User: The target is a DinB family protein from a Thorarchaeota archaeon.

Target sequence: MVTIASVLLDGFTHEAKQVRVVIEATQGVDPKFQAKQGMRTLVQLSNHLAQSPQMDLAVLLGEIAKPEQAQAMEKKLNRDSLPDILKVFDQGVDSVSKYVKKLTDKEILDPKVKPFYEQGPPKRWVDYLQELTTHMAMHKMQLWMYLKLAGKQVDMMTYYGVKH

Starting binder: MSEKELLKKFLRDMLNFTENMKKISNGKILDIGFAAELIDKEDGKFGVFVVFIVVDPEVKVEEIREEMKRQLRELGIELIGEIEVIEI

Here is the predicted structure of the unmutated complex.
Amino acid sequence: MVTIASVLLDGFTHEAKQVRVVIEATQGVDPKFQAKQGMRTLVQLSNHLAQSPQMDLAVLLGEIAKPEQAQAMEKKLNRDSLPDILKVFDQGVDSVSKYVKKLTDKEILDPKVKPFYEQGPPKRWVDYLQELTTHMAMHKMQLWMYLKLAGKQVDMMTYYGVKH
Amino acid sequence: MSEKELLKKFLRDMLNFTENMKKISNGKILDIGFAAELIDKEDGKFGVFVVFIVVDPEVKVEEIREEMKRQLRELGIELIGEIEVIEI
């Protein structure tokens, strides 16, 4: 059955597969590498990207209602190793998928969603769910460029989630 | 200026930058993507990663890169690494 939620989730899942390949490509690269003084280290960026599905969902659900709560959850989800970072990512993707797949067309179009940063009236799940995918895609591009700057041999196939 | 106000200015500047580049290219740039971090809170300086997408193999990619660099310099936005191109 094709629902609005299923279409958005297909896009999210497709992007998540590409993101996962780029995170995997950090294997063997200096975790302290910075693209510029003052920017995240490679491991910090990897964690930020890997946490984003779960963090974005928590904000939309109201489980994170202020910046201090976001900071606390970030610390809880930080990991030091690539396998553990990927586990956090996979858990977040699964959480988003499980929640979103249950939304009926009526629910996804009902304007009841108001994350703490929203200044206007409540909006619909459909209005925010595409932003989860674009948030991952933006940091995927950033991470891919970190890898190029660090000397890792990555190309457009990597960017689009094709392993060599 | 607060960090929130710096971010609003930066986003406004980047949206204008992307619109200008699409206009100058007469639609040959399909899309422009960017990611950014605040790298100097005192000066309100942002570092930006940029990629653009083209569909026409005759596009003069290096001329576009140089114009993008020029506009980003005028905005006081620091480019990180090279401006990447995706050809489809």

Expert: All structures and binding effects here are computed predictions, not experimental findings.

User: The first round swaps the binder's phenylalanine 34 to tyrosine and glutamate 78 to serine. Phe34, on the first strand, grazes the target's Met138 and Met141; Glu78, in a loop, packs against and forms a salt bridge with its Lys36. Does this hurt binding?

Expert: Yes, predicted binding suffers. Tyr34 makes the same light contacts, while Ser78 only hydrogen-bonds to Lys36. Losing the charge pair may be the cost, though the swaps aren't separated.

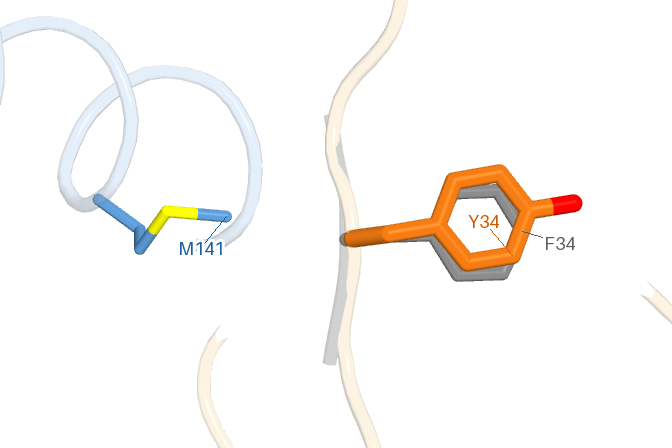
Phenylalanine 34 to tyrosine beside target Met141, with the old side chain gray, the new one orange and the target blue. Throughout, dashed lines are the polar contacts of just the one model drawn; the discussion ignores those that don't recur across predictions.

User: Next, glutamate 37 to serine and phenylalanine 49 to isoleucine. First-strand Glu37 packs on target Met39 and Arg40, forms a salt bridge with Arg40, and hydrogen-bonds to its backbone and to Gln142. Second-strand Phe49 contacts target Ala35, Met39, Met141, Gln142, Met145 and Tyr146. What happens to binding?

Expert: It is predicted to deteriorate sharply, with no reliable docking. Shortening both side chains probably strips away polar anchoring and nonpolar packing together.

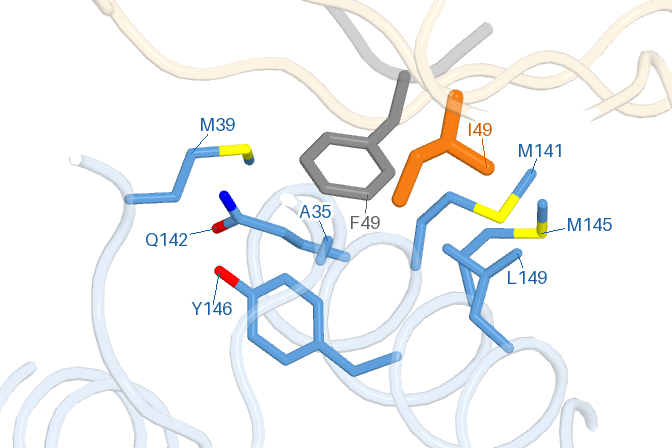
Phenylalanine 49 to isoleucine among target Met39, Met141, Gln142, Met145 and Tyr146.

User: Is glutamate 87 to asparagine deleterious? This binder loop residue has no stable target contact.

Expert: Yes, deleterious in the prediction. Asn87 makes no lasting contact either, so the interface doesn't explain it.

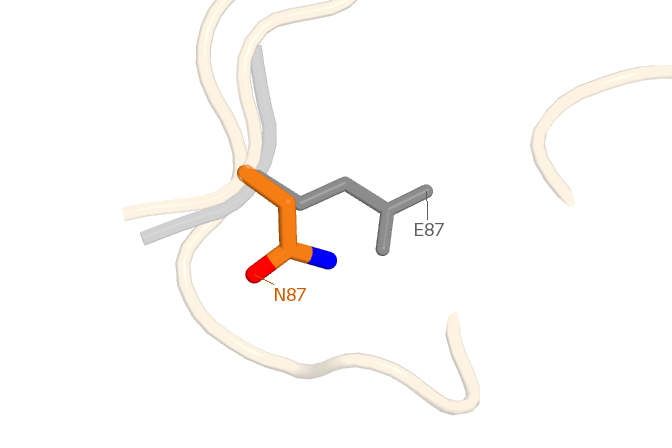
Glutamate 87 to asparagine, with no target residue near enough to draw.

User: In that same loop, take isoleucine 86 to leucine and isoleucine 88 to proline. Ile86 rests on target Met156, Tyr159 and Tyr160; Ile88 has no regular partner. Better, worse or the same as the incumbent?

Expert: Predicted to be better, so both swaps carry forward. Leu86 packs on target Trp144, Met156 and Tyr159, Pro88 brushes Tyr160, and the binder's Glu87 backbone gains a hydrogen bond to Tyr160. Leucine's different branching and proline's rigidity may together seat the tail on this aromatic patch.

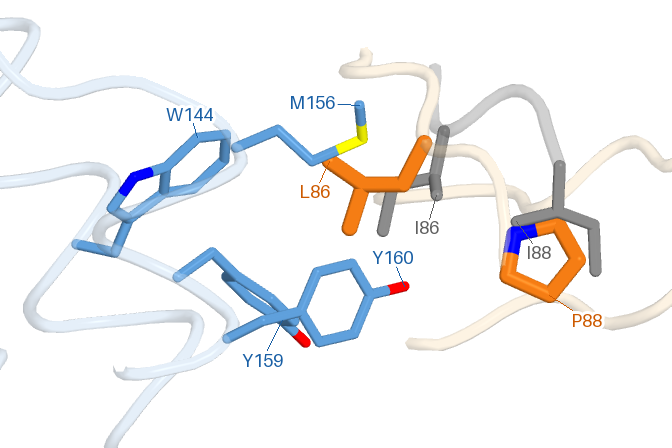
Isoleucine 86 to leucine and isoleucine 88 to proline near target Trp144, Met156, Tyr159 and Tyr160.

User: Now phenylalanine 49 to glutamate and valine 51 to alanine. Phe49 sits among the target's methionines, and its strand neighbor Val51 touches target Met141. Does binding go down?

Expert: Yes, predicted binding falls steeply, and no convincing complex emerges. Burying a charge among methionines is a plausible cause, though the smaller Ala51 could contribute.

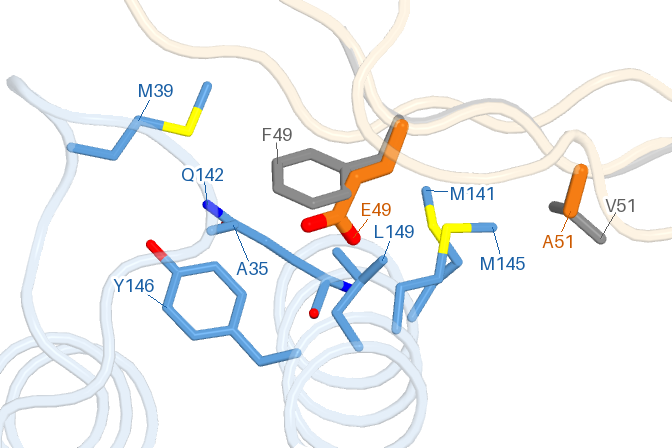
Phenylalanine 49 to glutamate and valine 51 to alanine, overlaid on the earlier pose, near target Met39, Met141 and Met145.

User: Classify leucine 7 to lysine with phenylalanine 34 to tryptophan: enhancing, neutral or detrimental? Leu7, in the binder's first helix, has no stable target contact, and Phe34 skims target Met138 and Met141.

Expert: Enhancing, by prediction, and this becomes the incumbent. Lys7 makes no lasting contact and Trp34 skims the same methionines, so the contacts leave the gain unexplained.

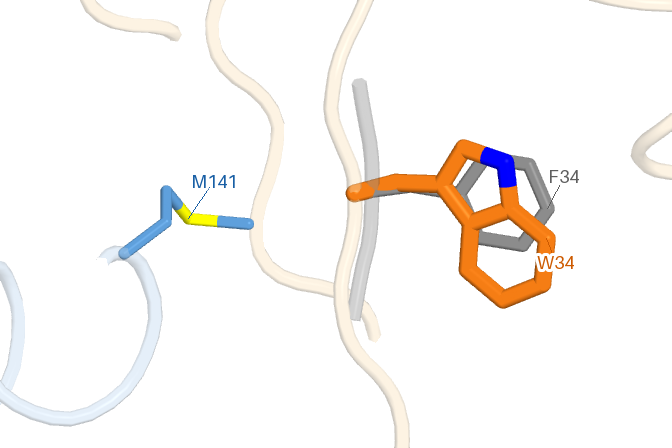
Phenylalanine 34 to tryptophan beside target Met141.

User: Consider phenylalanine 49 to glutamine and glutamate 84 to tyrosine. Phe49 occupies the methionine patch, and loop residue Glu84 lies against target Trp144, Met145 and Lys148. Do these hurt?

Expert: Yes, predicted binding suffers badly, and the binder's placement becomes uncertain. A polar amide may suit the greasy patch poorly, and tyrosine removes a negative charge beside Lys148. Either could be responsible.

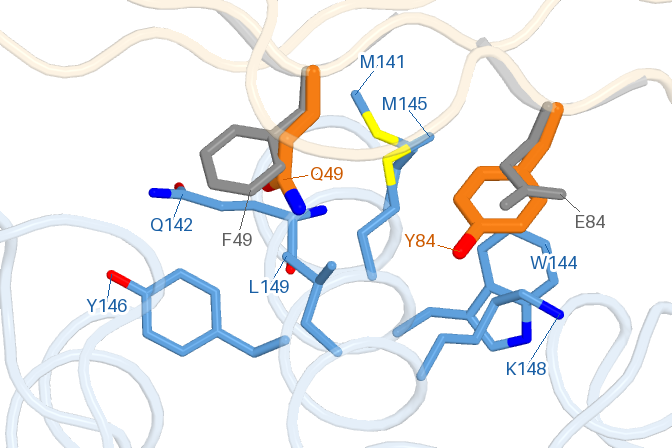
Glutamine replacing phenylalanine 49 and tyrosine replacing glutamate 84, overlaid on the earlier pose, near target Trp144, Met145, Tyr146 and Lys148.

User: What happens with isoleucine 39 to glutamate and isoleucine 80 to phenylalanine? Ile39 on the binder's first strand and Ile80 in a loop both pack on target Lys36 and Met39.

Expert: Predicted binding deteriorates greatly, leaving no trustworthy pose. The isoleucines probably form a snug cover over the methionine and the lysine's hydrocarbon stem, which a charge or a bulky ring could disturb.

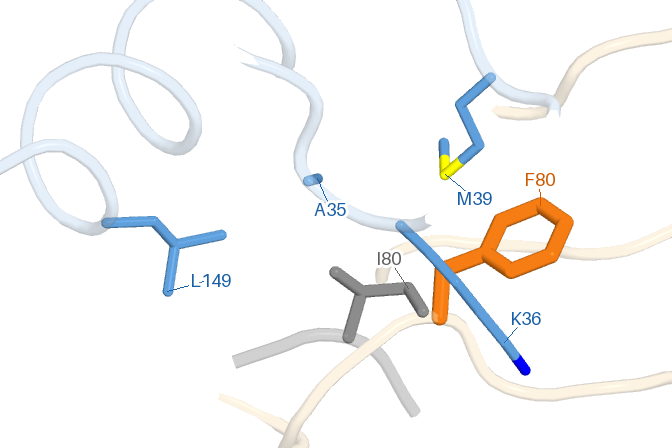
Isoleucine 80 to phenylalanine near target Ala35, Lys36, Met39 and Leu149.

User: Are valine 51 to isoleucine and leucine 86 to valine deleterious? Val51 touches target Met141, and Leu86 touches Trp144, Met156 and Tyr159.

Expert: No, the pair is predicted to be about neutral, and the incumbent stays. Ile51 additionally reaches target Tyr159, and binder Glu84 gains a salt bridge to Lys148. But Val86 only grazes Met156 and Tyr160, and binder Glu87 loses its Met156 packing and its backbone bond to Tyr160. Gains and losses seem to cancel.

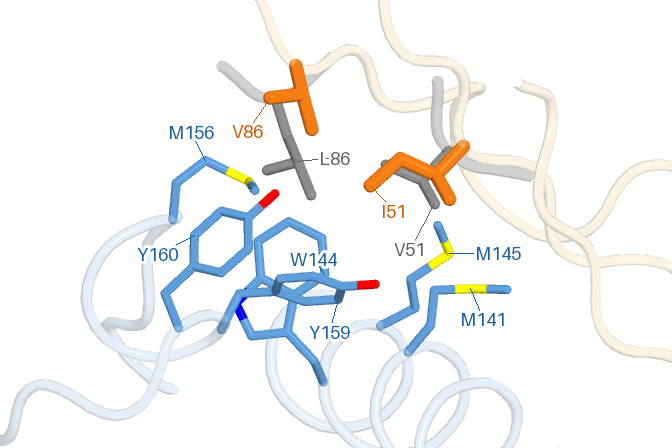
Valine 51 to isoleucine and leucine 86 to valine near target Met141, Met156, Tyr159 and Tyr160.

User: Take glutamate 37 to leucine alone. Glu37 bonds to target Arg40 and Gln142 and leans on Met39. Better, worse or the same?

Expert: Far worse in the prediction, with no dependable binding pose. Leucine is similar in size but offers neither charge nor side-chain hydrogen bonds, which suggests that the polar network anchors the binder.

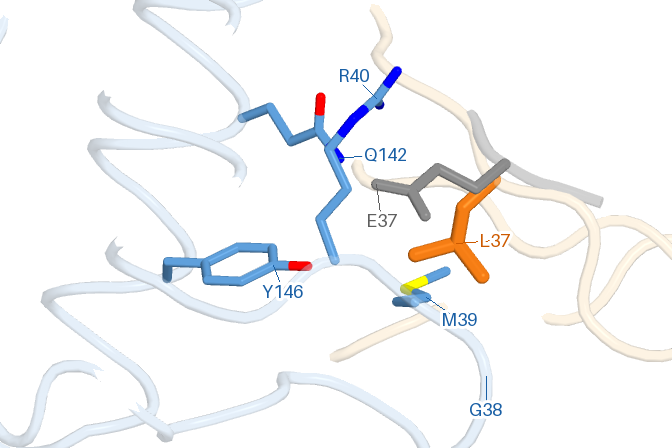
Glutamate 37 to leucine, overlaid on the earlier pose, near target Met39, Arg40 and Gln142.

User: After glutamate 84 to tryptophan, does binding go down? Glu84 lies along target Trp144, Met145 and Lys148.

Expert: Yes, the predicted drop is large. Trp84 touches the same residues, but binder Leu86 loses target Trp144 and binder Glu87 loses Met156. The big ring probably displaces the tail, and it cannot complement the lysine's charge.

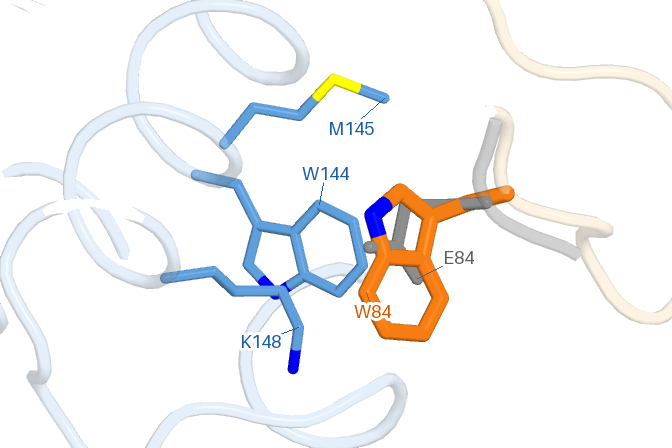
Glutamate 84 to tryptophan beside target Trp144, Met145 and Lys148.

User: How would you classify glycine 33 to leucine with valine 51 to glycine? Gly33, on the first strand, hardly reaches target Met141, while Val51 packs against it.

Expert: Enhancing, as modelled, making a new incumbent. Leu33 packs on target Ala137, Met138 and Met141, while Gly51 just brushes Met141 and Met145. Binder Glu84 trades packing on Lys148 for a salt bridge, Leu86 gains a backbone hydrogen bond to Tyr160, and Pro88 settles on that tyrosine. Phe49 gives up Met141, and Leu86 gives up Trp144. Moving bulk between strands may fit the target's helix better, though neither swap is isolated.

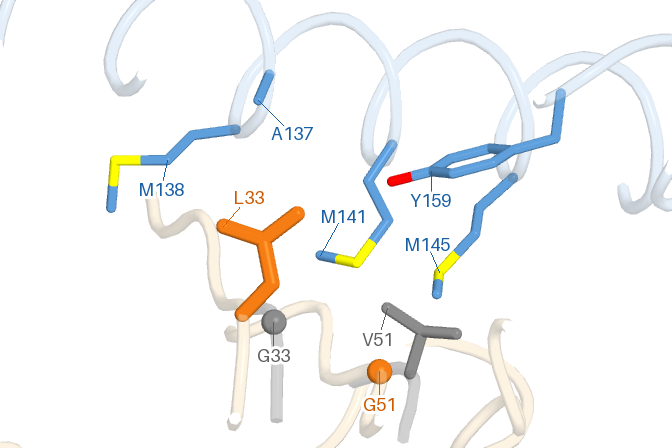
Glycine 33 to leucine and valine 51 to glycine near target Ala137, Met138, Met141 and Met145.

User: Do leucine 33 to isoleucine and glutamate 37 to aspartate hurt? Leu33 covers target Ala137, Met138 and Met141; Glu37 engages Met39, Arg40 and Gln142.

Expert: Yes, predicted binding weakens. Ile33 misses Ala137. Asp37 keeps Met39, the salt bridge and the Gln142 bond, but loses its packing on Arg40 and the bond to that backbone. Binder Leu86 picks up Met141, apparently without compensating. Reduced reach at either swapped position could explain it.

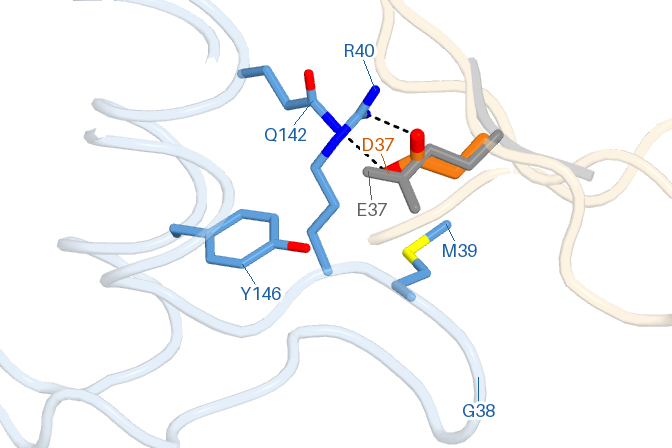
Glutamate 37 to aspartate near target Met39, Arg40 and Gln142.

User: What happens with isoleucine 53 to arginine? Ile53, on the second strand, only grazes target Tyr160.

Expert: Binding is predicted to improve, and the swap carries forward. Arg53 hydrogen-bonds to Tyr160, so its long, polar side chain probably turns a marginal contact into a specific one.

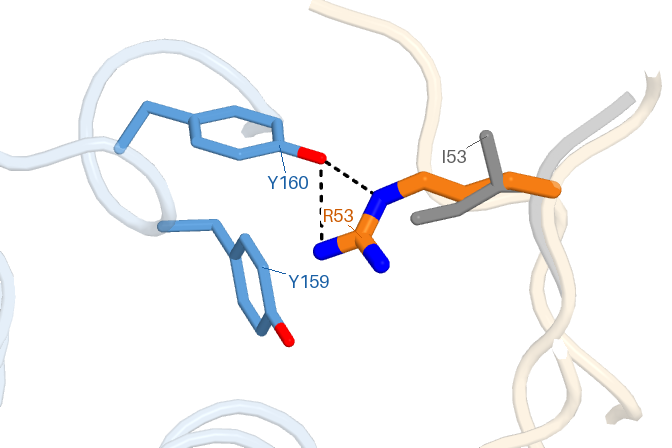
Isoleucine 53 to arginine near target Tyr159 and Tyr160.

User: Is threonine 18 to valine with glycine 47 to alanine deleterious? Thr18, in the first helix, has no stable target contact, and second-strand Gly47 lightly touches target Met39.

Expert: No, it is roughly neutral in the prediction, so the incumbent stands. Val18 finds no partner and Ala47 still only brushes Met39, so these small swaps seem to add little.

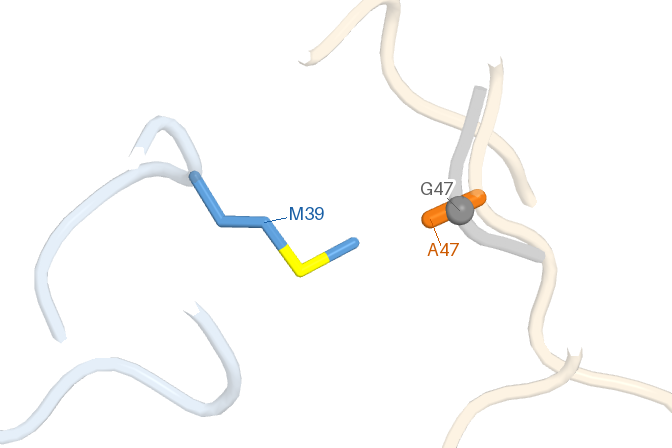
Glycine 47 to alanine beside target Met39.

User: Take phenylalanine 49 to leucine and glutamate 87 to asparagine. Phe49 now contacts target Ala35, Met39, Gln142, Met145 and Tyr146, while Glu87 skims Met156 and Tyr160. Better, worse or the same?

Expert: About the same, by prediction, and neither is kept. Leu49 retains only Gln142 and Met145, and Asn87 skims the same residues as before. Binder Ile80 gains target Ala35 and Glu84 regains packing on Lys148, while Leu33 loses Met138. Position 49 apparently can manage without a ring, perhaps because leucine stays nonpolar and neighbors compensate. The earlier cost of Asn87 isn't evident in this setting.

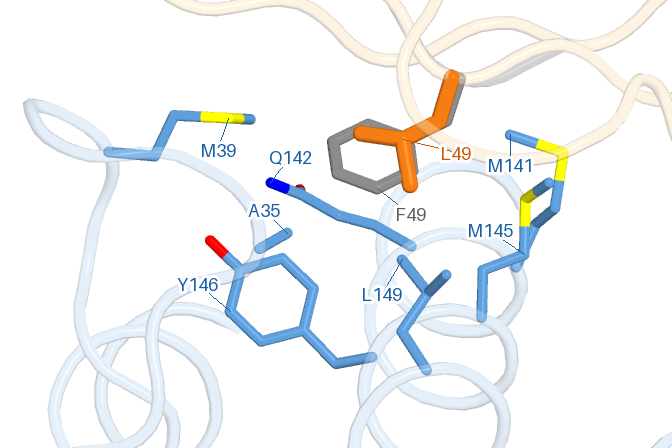
Phenylalanine 49 to leucine among target Met39, Gln142, Met145 and Tyr146.

User: Which design is best overall, and what does this target want?

Expert: The incumbent from the Arg53 round ranks far above the start in predicted binding, with a confidently modelled interface. It carries Lys7, Leu33, Trp34, Gly51, Arg53, Leu86 and Pro88.

Final binder: MSEKELKKKFLRDMLNFTENMKKISNGKILDILWAAELIDKEDGKFGVFVGFRVVDPEVKVEEIREEMKRQLRELGIELIGEIEVLEP

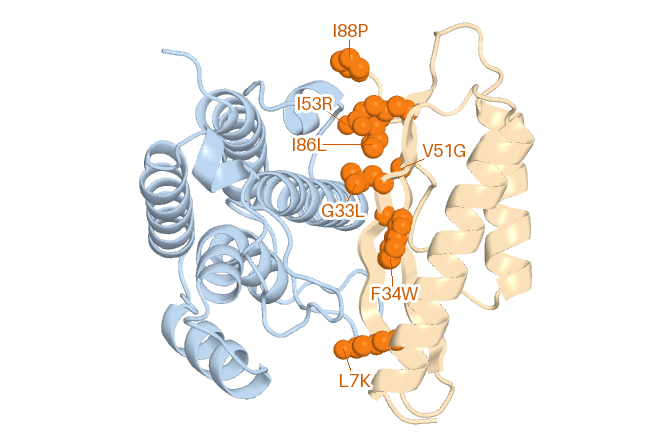
The final complex, with the target pale blue, the binder pale orange and side chains that differ from the start as orange spheres.

The predictions favor a nonpolar face held by well-placed charges. Binder position 37 wants glutamate, reaching target Arg40 and Gln142. Glutamates 78 and 84 pair with target Lys36 and Lys148.

Between them, the predictions favor phenylalanine, or possibly leucine, at binder 49 against target Gln142 and Met145, and isoleucines at 39 and 80 over target Lys36 and Met39. Binder Ala35 stays against target Met138 and Gln142, and Leu33, paired with Gly51, covers target Ala137, Met138 and Met141. At the target's Tyr159 and Tyr160, they favor binder Leu86 and Pro88 for packing and Arg53 for a hydrogen bond.

The clearest things to avoid are leucine at 37 and tryptophan at 84, each very costly alone in the predictions. Polar residues at 49, a charge at 39, a ring at 80 and shorter side chains at 37 or 78 also look unfavorable, though that evidence comes only from paired swaps.